User: The target is a ChsH2 C-terminal OB-fold domain-containing protein from Mycobacteriales, possibly just one domain of it. Where does my starting nanobody sit on it?

Target: MKELGELSLGRSLLLQLDGQSPRLAASRCPSCGDVRIPQREVCCNHQVTCEPIQLSGLGTIYEAVHISLPPSGFDEPFWAGFIDLEEGPRFFAQIGCEPGEGNPEHGEVVEMFVEPIGSAESQILAPVFRRVGSHAAL

Starting nanobody: EVQLVESGGGLVQAGGSLGLSCSASGLTGRIMAMGWYRQAPGKQREFVARILLSGTTNYADTVKGRFTISRDNAKNTVYLQMNSLKPEDTAVYYCSSRDRYRNDYWGQGTLVTVSS

A model of the two together, with the target as the first chain:
Amino acid sequence: MKELGELSLGRSLLLQLDGQSPRLAASRCPSCGDVRIPQREVCCNHQVTCEPIQLSGLGTIYEAVHISLPPSGFDEPFWAGFIDLEEGPRFFAQIGCEPGEGNPEHGEVVEMFVEPIGSAESQILAPVFRRVGSHAAL
Amino acid sequence: EVQLVESGGGLVQAGGSLGLSCSASGLTGRIMAMGWYRQAPGKQREFVARILLSGTTNYADTVKGRFTISRDNAKNTVYLQMNSLKPEDTAVYYCSSRDRYRNDYWGQGTLVTVSS
């Protein structure tokens, strides 16, 4: 069976430049470097316009939880948790695990991928964070 | 015990260049980010530059185009090349780092004086 369907990206959350993988959209204060998701137009501590930026997708696990009874729209149990993104924001997302990996733990380095999630009949593209050790690139 | 040690500060004429470095020791894991802040007399500490694990760099608008941050992950060392220096760049420059548990560490600072 071929993977079908048009890719669907959250406009307030993900941005995709031509020829690139989608990345998280954020804002950065040029005065203090504060980075926020969702994007802000003005820094909360400064009266300056924030810059729109795209995040790298690298971060560390702050806290993870196993969802043993999947909610409607999901076929199997999965891990999710808070990711401390390297640029500063704490972001909640699914944590992908390969067979044989141990449970996700605080401080493990992860990288974002945009992957189909959900049931086979209603998949959407969403951020999924995977441990760098499970991906040999890092 | 984590320690950050800055070096390279000193007196330089306006229009000149200076390179700072900062070595981190006593680490218990991967450094996720390293950066530089500065504090001029009577002013608040302000962001200068940051380099992340991905290699992504950010600069304050006041230094963009004149300063370049880089890092050597194998040596846990961050560098700040400062060109076209102005008297306004006079400050104590502080190195910072963030580990994988989001603990922040700071150096003691190195003084940069830019004379007119």
């Amino acid at each position: 069976m071929k993977e079908l369907g048009e890719l669907s990206l959250g406009r307030s959350l993900l941005l995709q430049l031509d020829g690139q993988s989608p990345r998280l959209a954020a804002s950065r204060c040029p005065s203090c470097g504060d980075v926020r998701i969702p994007q802000r137009e003005v820094c909360c501590n400064h009266q300056v316009t924030c810059e729109p930026i795209q995040l790298s997708g690298l971060g560390t696990i702050y806290e993870a939880v196993h969802i043993s009874l999947p909610p409607s729209g999901f076929d199997e149990p999965f891990w999710a948790g808070f990711i401390d993104l390297e640029e500063g924001p704490r972001f909640f997302a699914q944590i992908g695990c390969e067979p044989g990996e141990g449970n996700p733990e605080h401080g493990e380095v992860v990288e974002m991928f945009v992957e189909p999630i959900g049931s086979a009949e209603s998949q959407i593209l969403a951020p999924v964070f995977r441990r760098v050790g499970s991906h040999a690139a890092l | 015990e984590v320690q950050l040690v800055e070096s390279g500060g000193g007196l330089v004429q306006a229009g000149g260049s200076l390179g700072l470095s900062c070595s981190a020791s006593g680490l218990t894991g991967r450094i996720m980010a390293m950066g530089w802040y500065r504090q001029a007399p009577g002013k608040q500490r302000e962001f200068v530059a940051r380099i992340l694990l991905s290699g992504t760099t950010n600069y304050a608008d006041t230094v963009k185009g004149r300063f370049t941050i880089s890092r050597d992950n194998a040596k846990n060392t961050v560098y700040l090349q400062m060109n076209s220096l102005k008297p306004e760049d006079t400050a104590v420059y502080y190195c910072s780092s963030r580990d994988r548990y989001r603990n922040d560490y700071w150096g003691q600072g190195t003084l940069v004086t830019v004379s007119s």

Advisor: On a patch of strands and loops. The binder's CDR2 meets target Leu58 and the acidic pair Glu86 and Glu87, CDR1 rests on target Thr60, and CDR3 reaches target Thr60, Asp84, His106 and Gly107. All structures and binding effects here are computed predictions, not laboratory measurements.

User: Suppose the first round introduces R98K. What happens to binding?

Advisor: Predicted binding decreases. Binder Arg98 in CDR3 has no lasting target contact, yet with lysine the nanobody cannot be placed reliably. The contacts don't explain this. The starting design remains the baseline, the best so far, on which the next swap is made.

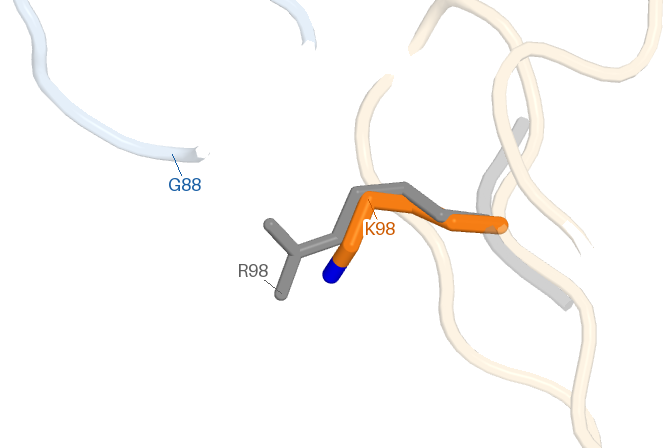
R98K is shown near target Gly88, with the old side chain gray, the new one orange and the target blue. The close-ups each come from a single predicted structure, whose polar contacts are dashed; the text follows the consensus of the predictions, so the two can differ.

User: How should R100Q rank against the baseline?

Advisor: Above it in predicted binding. Binder position 100 keeps its backbone hydrogen bond to target Thr60, and where arginine leans on target Gly107, glutamine hydrogen-bonds to that residue's backbone. The shorter, neutral amide may suit this exposed backbone better. R100Q joins the baseline.

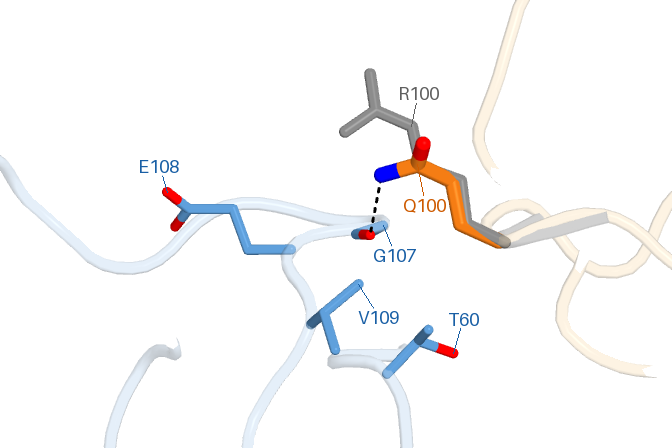
R100Q is shown with target Thr60, Gly107, Glu108 and Val109.

User: Tighter or looser after S54D/T57V?

Advisor: Much looser, by prediction, so neither stays. In CDR2, binder Ser54 hydrogen-bonds to target Glu86 through both backbone and side chain, while binder Thr57 has no regular partner. The variant has no dependable pose. Aspartate beside glutamate probably brings repulsion, though the valine may contribute too.

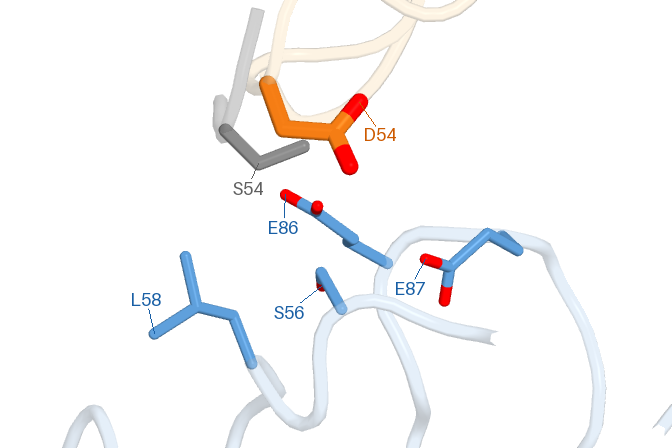
S54D is shown with target Ser56, Leu58, Glu86 and Glu87.

User: Does L53Y/Y101D outperform the baseline?

Advisor: No, they are predicted to perform alike, though the variant sits differently. Binder Tyr53 keeps the backbone hydrogen bond to target Glu86 but loses leucine's packing against target Leu58. Binder position 101 trades contact with target His106 and Gly107 for a salt bridge to target Arg23. Gains may offset losses, and the baseline stands.

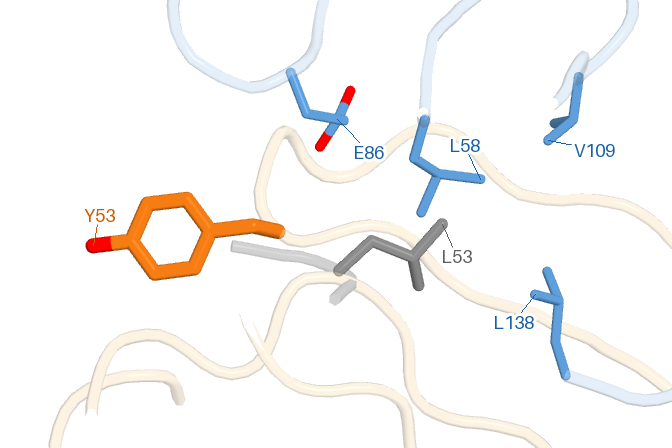
L53Y is shown with target Leu58, Glu86, Val109 and Leu138.

User: Any binding benefit from L52F/N58E?

Advisor: Yes, a predicted benefit. Binder Phe52 lies against target Glu86 and Glu87 as leucine does, and its broad ring may cover their nonpolar parts better. Binder Asn58 rests on target Arg28, whereas Glu58 only grazes target Arg28 and Val35. Elsewhere, binder Ser54 gains contact with target Leu58, while the hydrogen bonds from binder Gln100 to target Thr60 and binder Arg102 to target Gly88 disappear. Neither swap can take sole credit, and both carry forward.

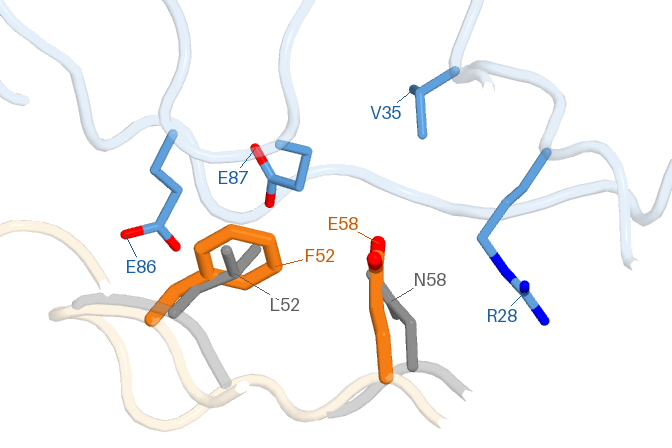
L52F/N58E is shown with target Arg28, Val35, Glu86 and Glu87.

User: What happens to binding with F52H/S54D?

Advisor: It is predicted to fall sharply, and the pair is dropped. Binder Phe52 and Ser54 both engage target Glu86, and with them replaced no reliable pose emerges. Charge repulsion from Asp54 is again plausible, but the more polar histidine could share the blame.

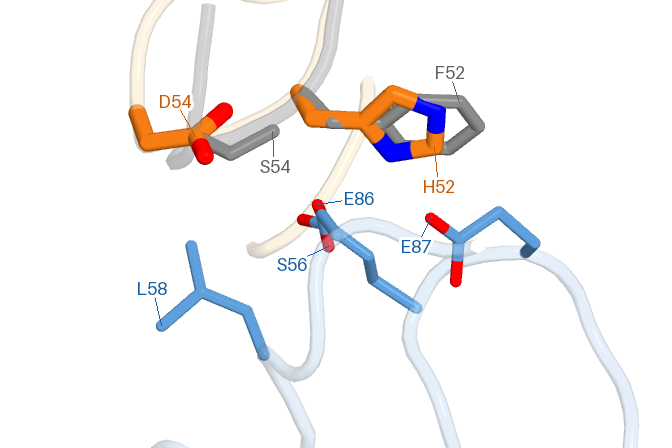
F52H/S54D is shown with target Ser56, Leu58, Glu86 and Glu87.

User: Where does R50Y/F52Q rank?

Advisor: Far below the baseline in computed binding, so it is set aside. Binder position 50 in CDR2 makes no consistent contact as either residue. Binder Gln52 touches target Glu86 and hydrogen-bonds to its backbone but lacks the ring's contact with target Glu87, and binder Ser54 leaves target Leu58. A hydrogen bond may be poor compensation for that packing, although R50Y could also matter.

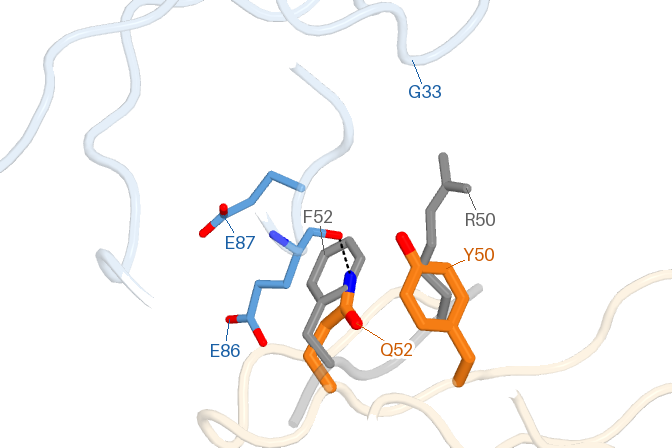
R50Y/F52Q is shown with target Gly33, Glu86 and Glu87.

User: Is binding tighter or looser with M32L/F52L?

Advisor: Far looser, as modelled. Binder Met32 in CDR1 spans target Gly59, Thr60 and Val109, while the shorter, branched leucine reaches only Thr60. Binder Leu52 still meets target Glu86 and Glu87, and binder Arg102 regains its bond to the backbone of target Gly88. Reduced coverage at either swapped position could explain the loss. The baseline holds.

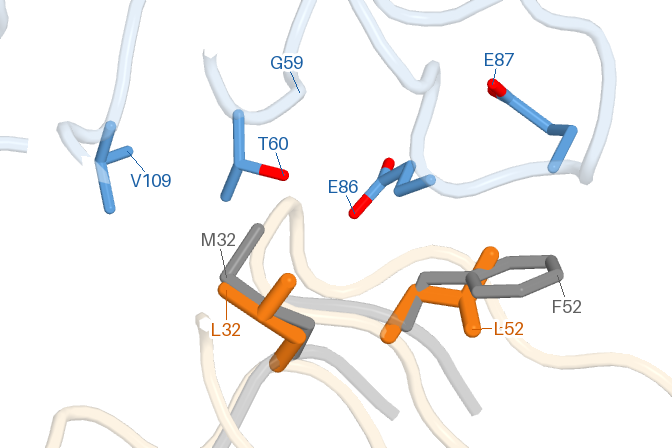
M32L/F52L is shown with target Gly59, Thr60, Glu86, Glu87 and Val109.

User: Does F52K beat the baseline?

Advisor: No, it is predicted to underperform badly and is discarded. Lysine might seem a natural partner for target Glu86 and Glu87, but replacing the ring that lies on them leaves no trustworthy pose. This single swap suggests binder position 52 needs packing surface more than opposite charge.

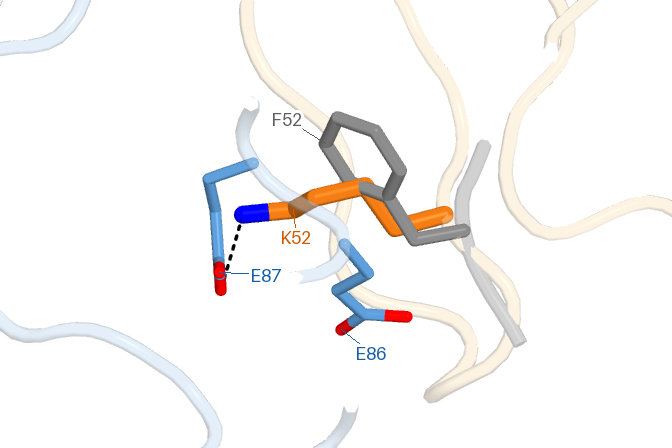
F52K is shown with target Glu86 and Glu87.

User: Is there any benefit from R30Y/Y59I?

Advisor: Yes, binding is expected to improve. In CDR1, binder Arg30 only brushes target Val109, while Tyr30 settles against target Val109 and Val132, hydrophobic side chains that plausibly prefer a ring to a charge. Binder position 59 has no persistent contact before or after. The contacts point toward Tyr30, but its effect is not isolated. Both swaps enter the baseline.

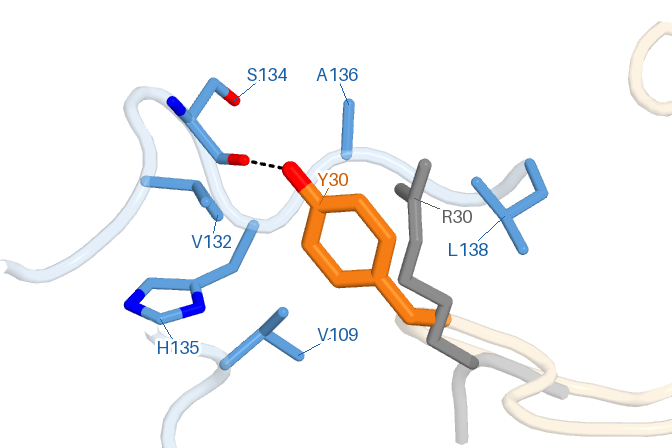
R30Y is shown with target residues including Val109 and Val132.

User: If this round brings in G29F/M32H, what happens to binding?

Advisor: Predicted binding drops steeply, so neither is kept. Binder Gly29 has no regular target partner, and binder Met32 covers target Gly59, Thr60 and Val109. The variant finds no convincing placement. Histidine may fit that surface poorly, or phenylalanine may disturb CDR1.

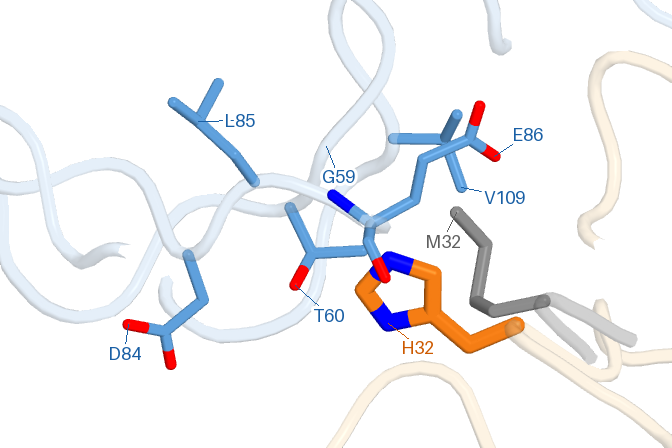
M32H is shown with target residues including Gly59, Thr60 and Val109.

User: How does F52L/R102G rank against the baseline?

Advisor: Below it, by prediction. Binder Leu52 retains contact with target Glu86 and Glu87, but binder Gly102 loses arginine's packing and salt bridge with target Asp84. Binder Met32 also leaves target Val109, and binder Ser54 leaves target Leu58. These losses seem to outweigh any relief from removing a positive charge near target Arg90. The baseline is unchanged.

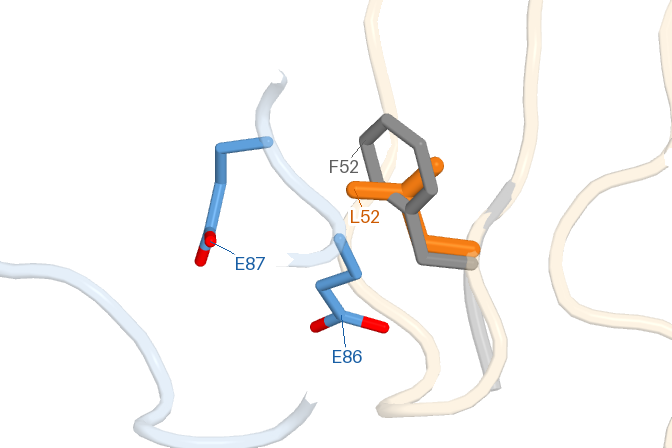
F52L is shown with target Glu86 and Glu87.

User: Tighter or looser after S54V/R102Y?

Advisor: Looser in the prediction, and in a different pose. Instead of serine's hydrogen bonds to target Glu86, binder Val54 contacts target Val65, Ile67, Ala80 and Phe92. Instead of arginine's bridge to target Asp84, binder Tyr102 meets target Pro38 and Phe91 and hydrogen-bonds to the backbone of target Phe92. Losing both polar anchors may steer the nanobody toward this greasier surface. Neither swap stays.

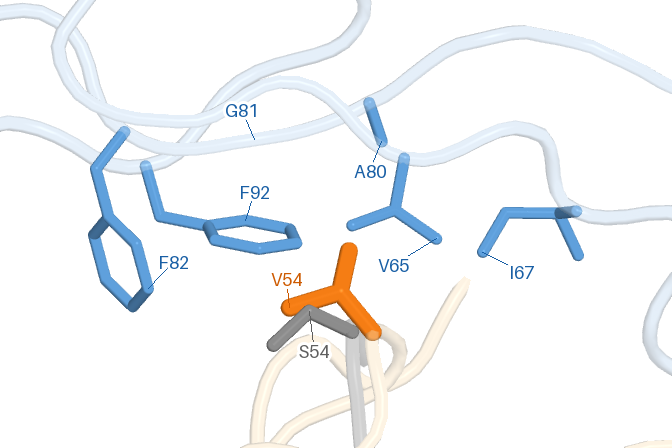
S54V is shown with target Val65, Ile67, Ala80 and Phe92, with the old binder laid onto the new pose.

User: Does T56E outperform the baseline?

Advisor: No, predicted binding is about equal. Binder Thr56 in CDR2 skims target Ser56, Glu86 and Glu87. Glutamate rests on target Ser56 and forms a salt bridge with target Arg23, but sits near both target glutamates. Attraction and repulsion may cancel, and threonine stays.

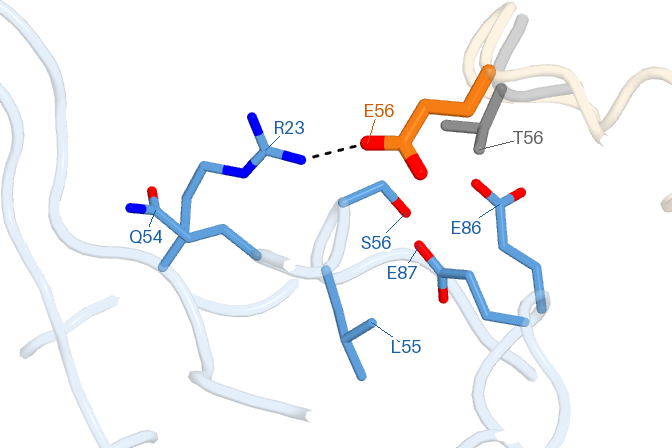
T56E is shown with target residues including Arg23, Ser56, Glu86 and Glu87.

User: Any gain from F52M/Y101N?

Advisor: None, the pair is a large predicted liability. Binder Met52 still touches target Glu86 and Glu87, while binder Asn101 replaces tyrosine's packing on target His106 and Gly107 with a hydrogen bond to His106. The pose shifts: binder Arg50, Glu58 and Gln100 gain contacts with target Gly33, Arg28 and Thr60 respectively, but binder Tyr30 loses target Val132 and binder Met32 loses target Val109. The new contacts apparently cannot replace the lost packing, so both rings stay.

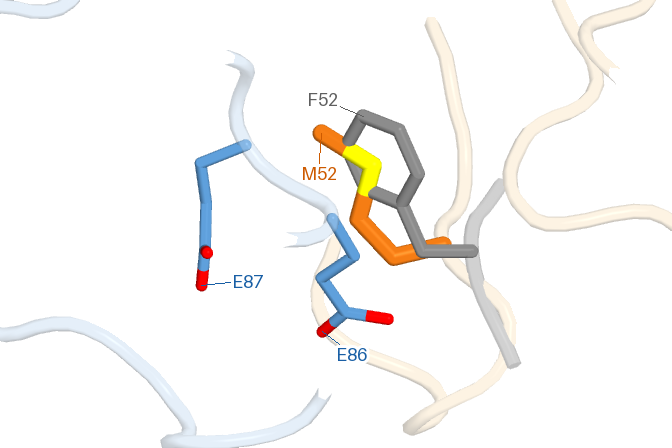
F52M is shown with target Glu86 and Glu87.

User: What does G29P do to binding?

Advisor: Computed binding decreases greatly. Neither residue holds a target contact, but the nanobody shifts and its neighboring Tyr30 loses target Val132. Proline may restrict the backbone shape that positions that ring. The swap is dropped.

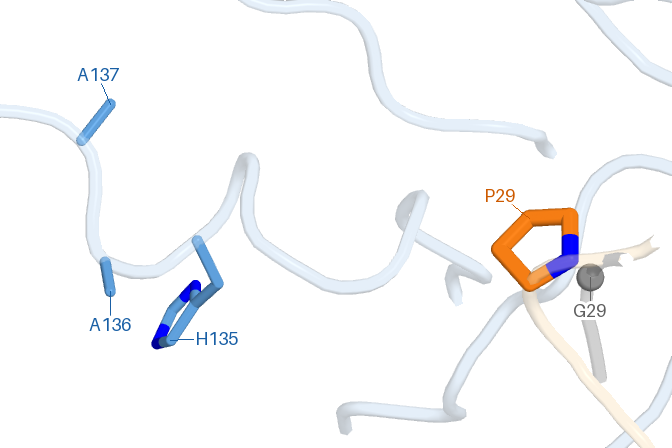
G29P is shown with target His135, Ala136 and Ala137.

User: And how should G29W rank?

Advisor: Below the baseline in predicted binding. Like glycine, binder Trp29 has no stable target partner, yet binder Tyr30 loses target Val132 and binder Tyr101 loses target His106. Glycine's small size or flexibility may matter to the loop, which would fit every replacement tried here. Gly29 stays.

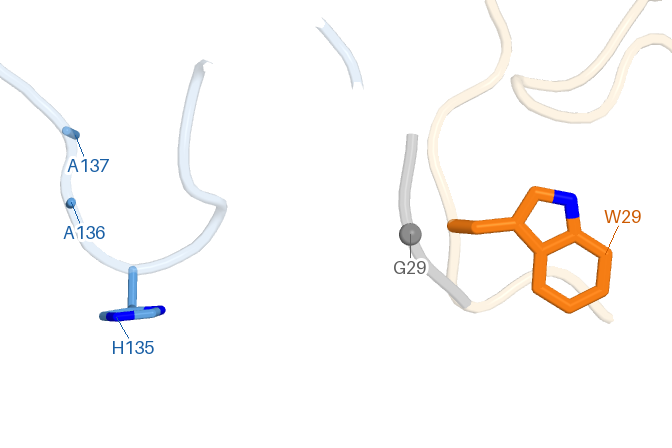
G29W is shown with target His135, Ala136 and Ala137.

User: Which design is best overall?

Advisor: The one carrying R30Y/L52F/N58E/Y59I/R100Q. It is predicted to bind far better than the start, with a confidently modelled interface.

Final nanobody: EVQLVESGGGLVQAGGSLGLSCSASGLTGYIMAMGWYRQAPGKQREFVARIFLSGTTEIADTVKGRFTISRDNAKNTVYLQMNSLKPEDTAVYYCSSRDQYRNDYWGQGTLVTVSS

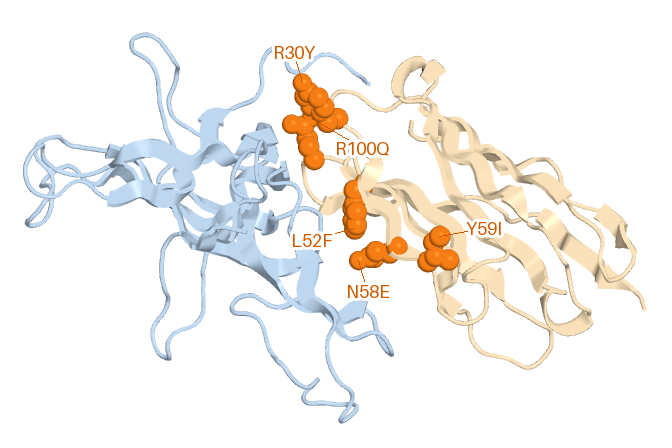
The whole final complex is shown with the target pale blue, the binder pale orange and the side chains that differ from the start as orange spheres.

User: What does this target want from a binder?

Advisor: At target Glu86 and Glu87, the predictions favor packing and neutral hydrogen bonding: an aromatic Phe52 on the binder, with Leu53 and a small, hydroxyl-bearing Ser54 bonding to target Glu86 and touching target Leu58. Across target Gly59, Thr60, Val109 and Val132, they favor the binder's flexible Met32 and aromatic Tyr30, with Gly29 alongside. In CDR3, they favor the Gln100 amide at the backbone of target Gly107, the Tyr101 ring on target His106 in this pose, and positive Arg102 at target Asp84.

They disfavor lysine at binder positions 52 and 98, and proline or bulk at 29. Less certainly, because the evidence comes from paired swaps, they also disfavor aspartate at binder position 54 and replacing binder Met32 or Arg102.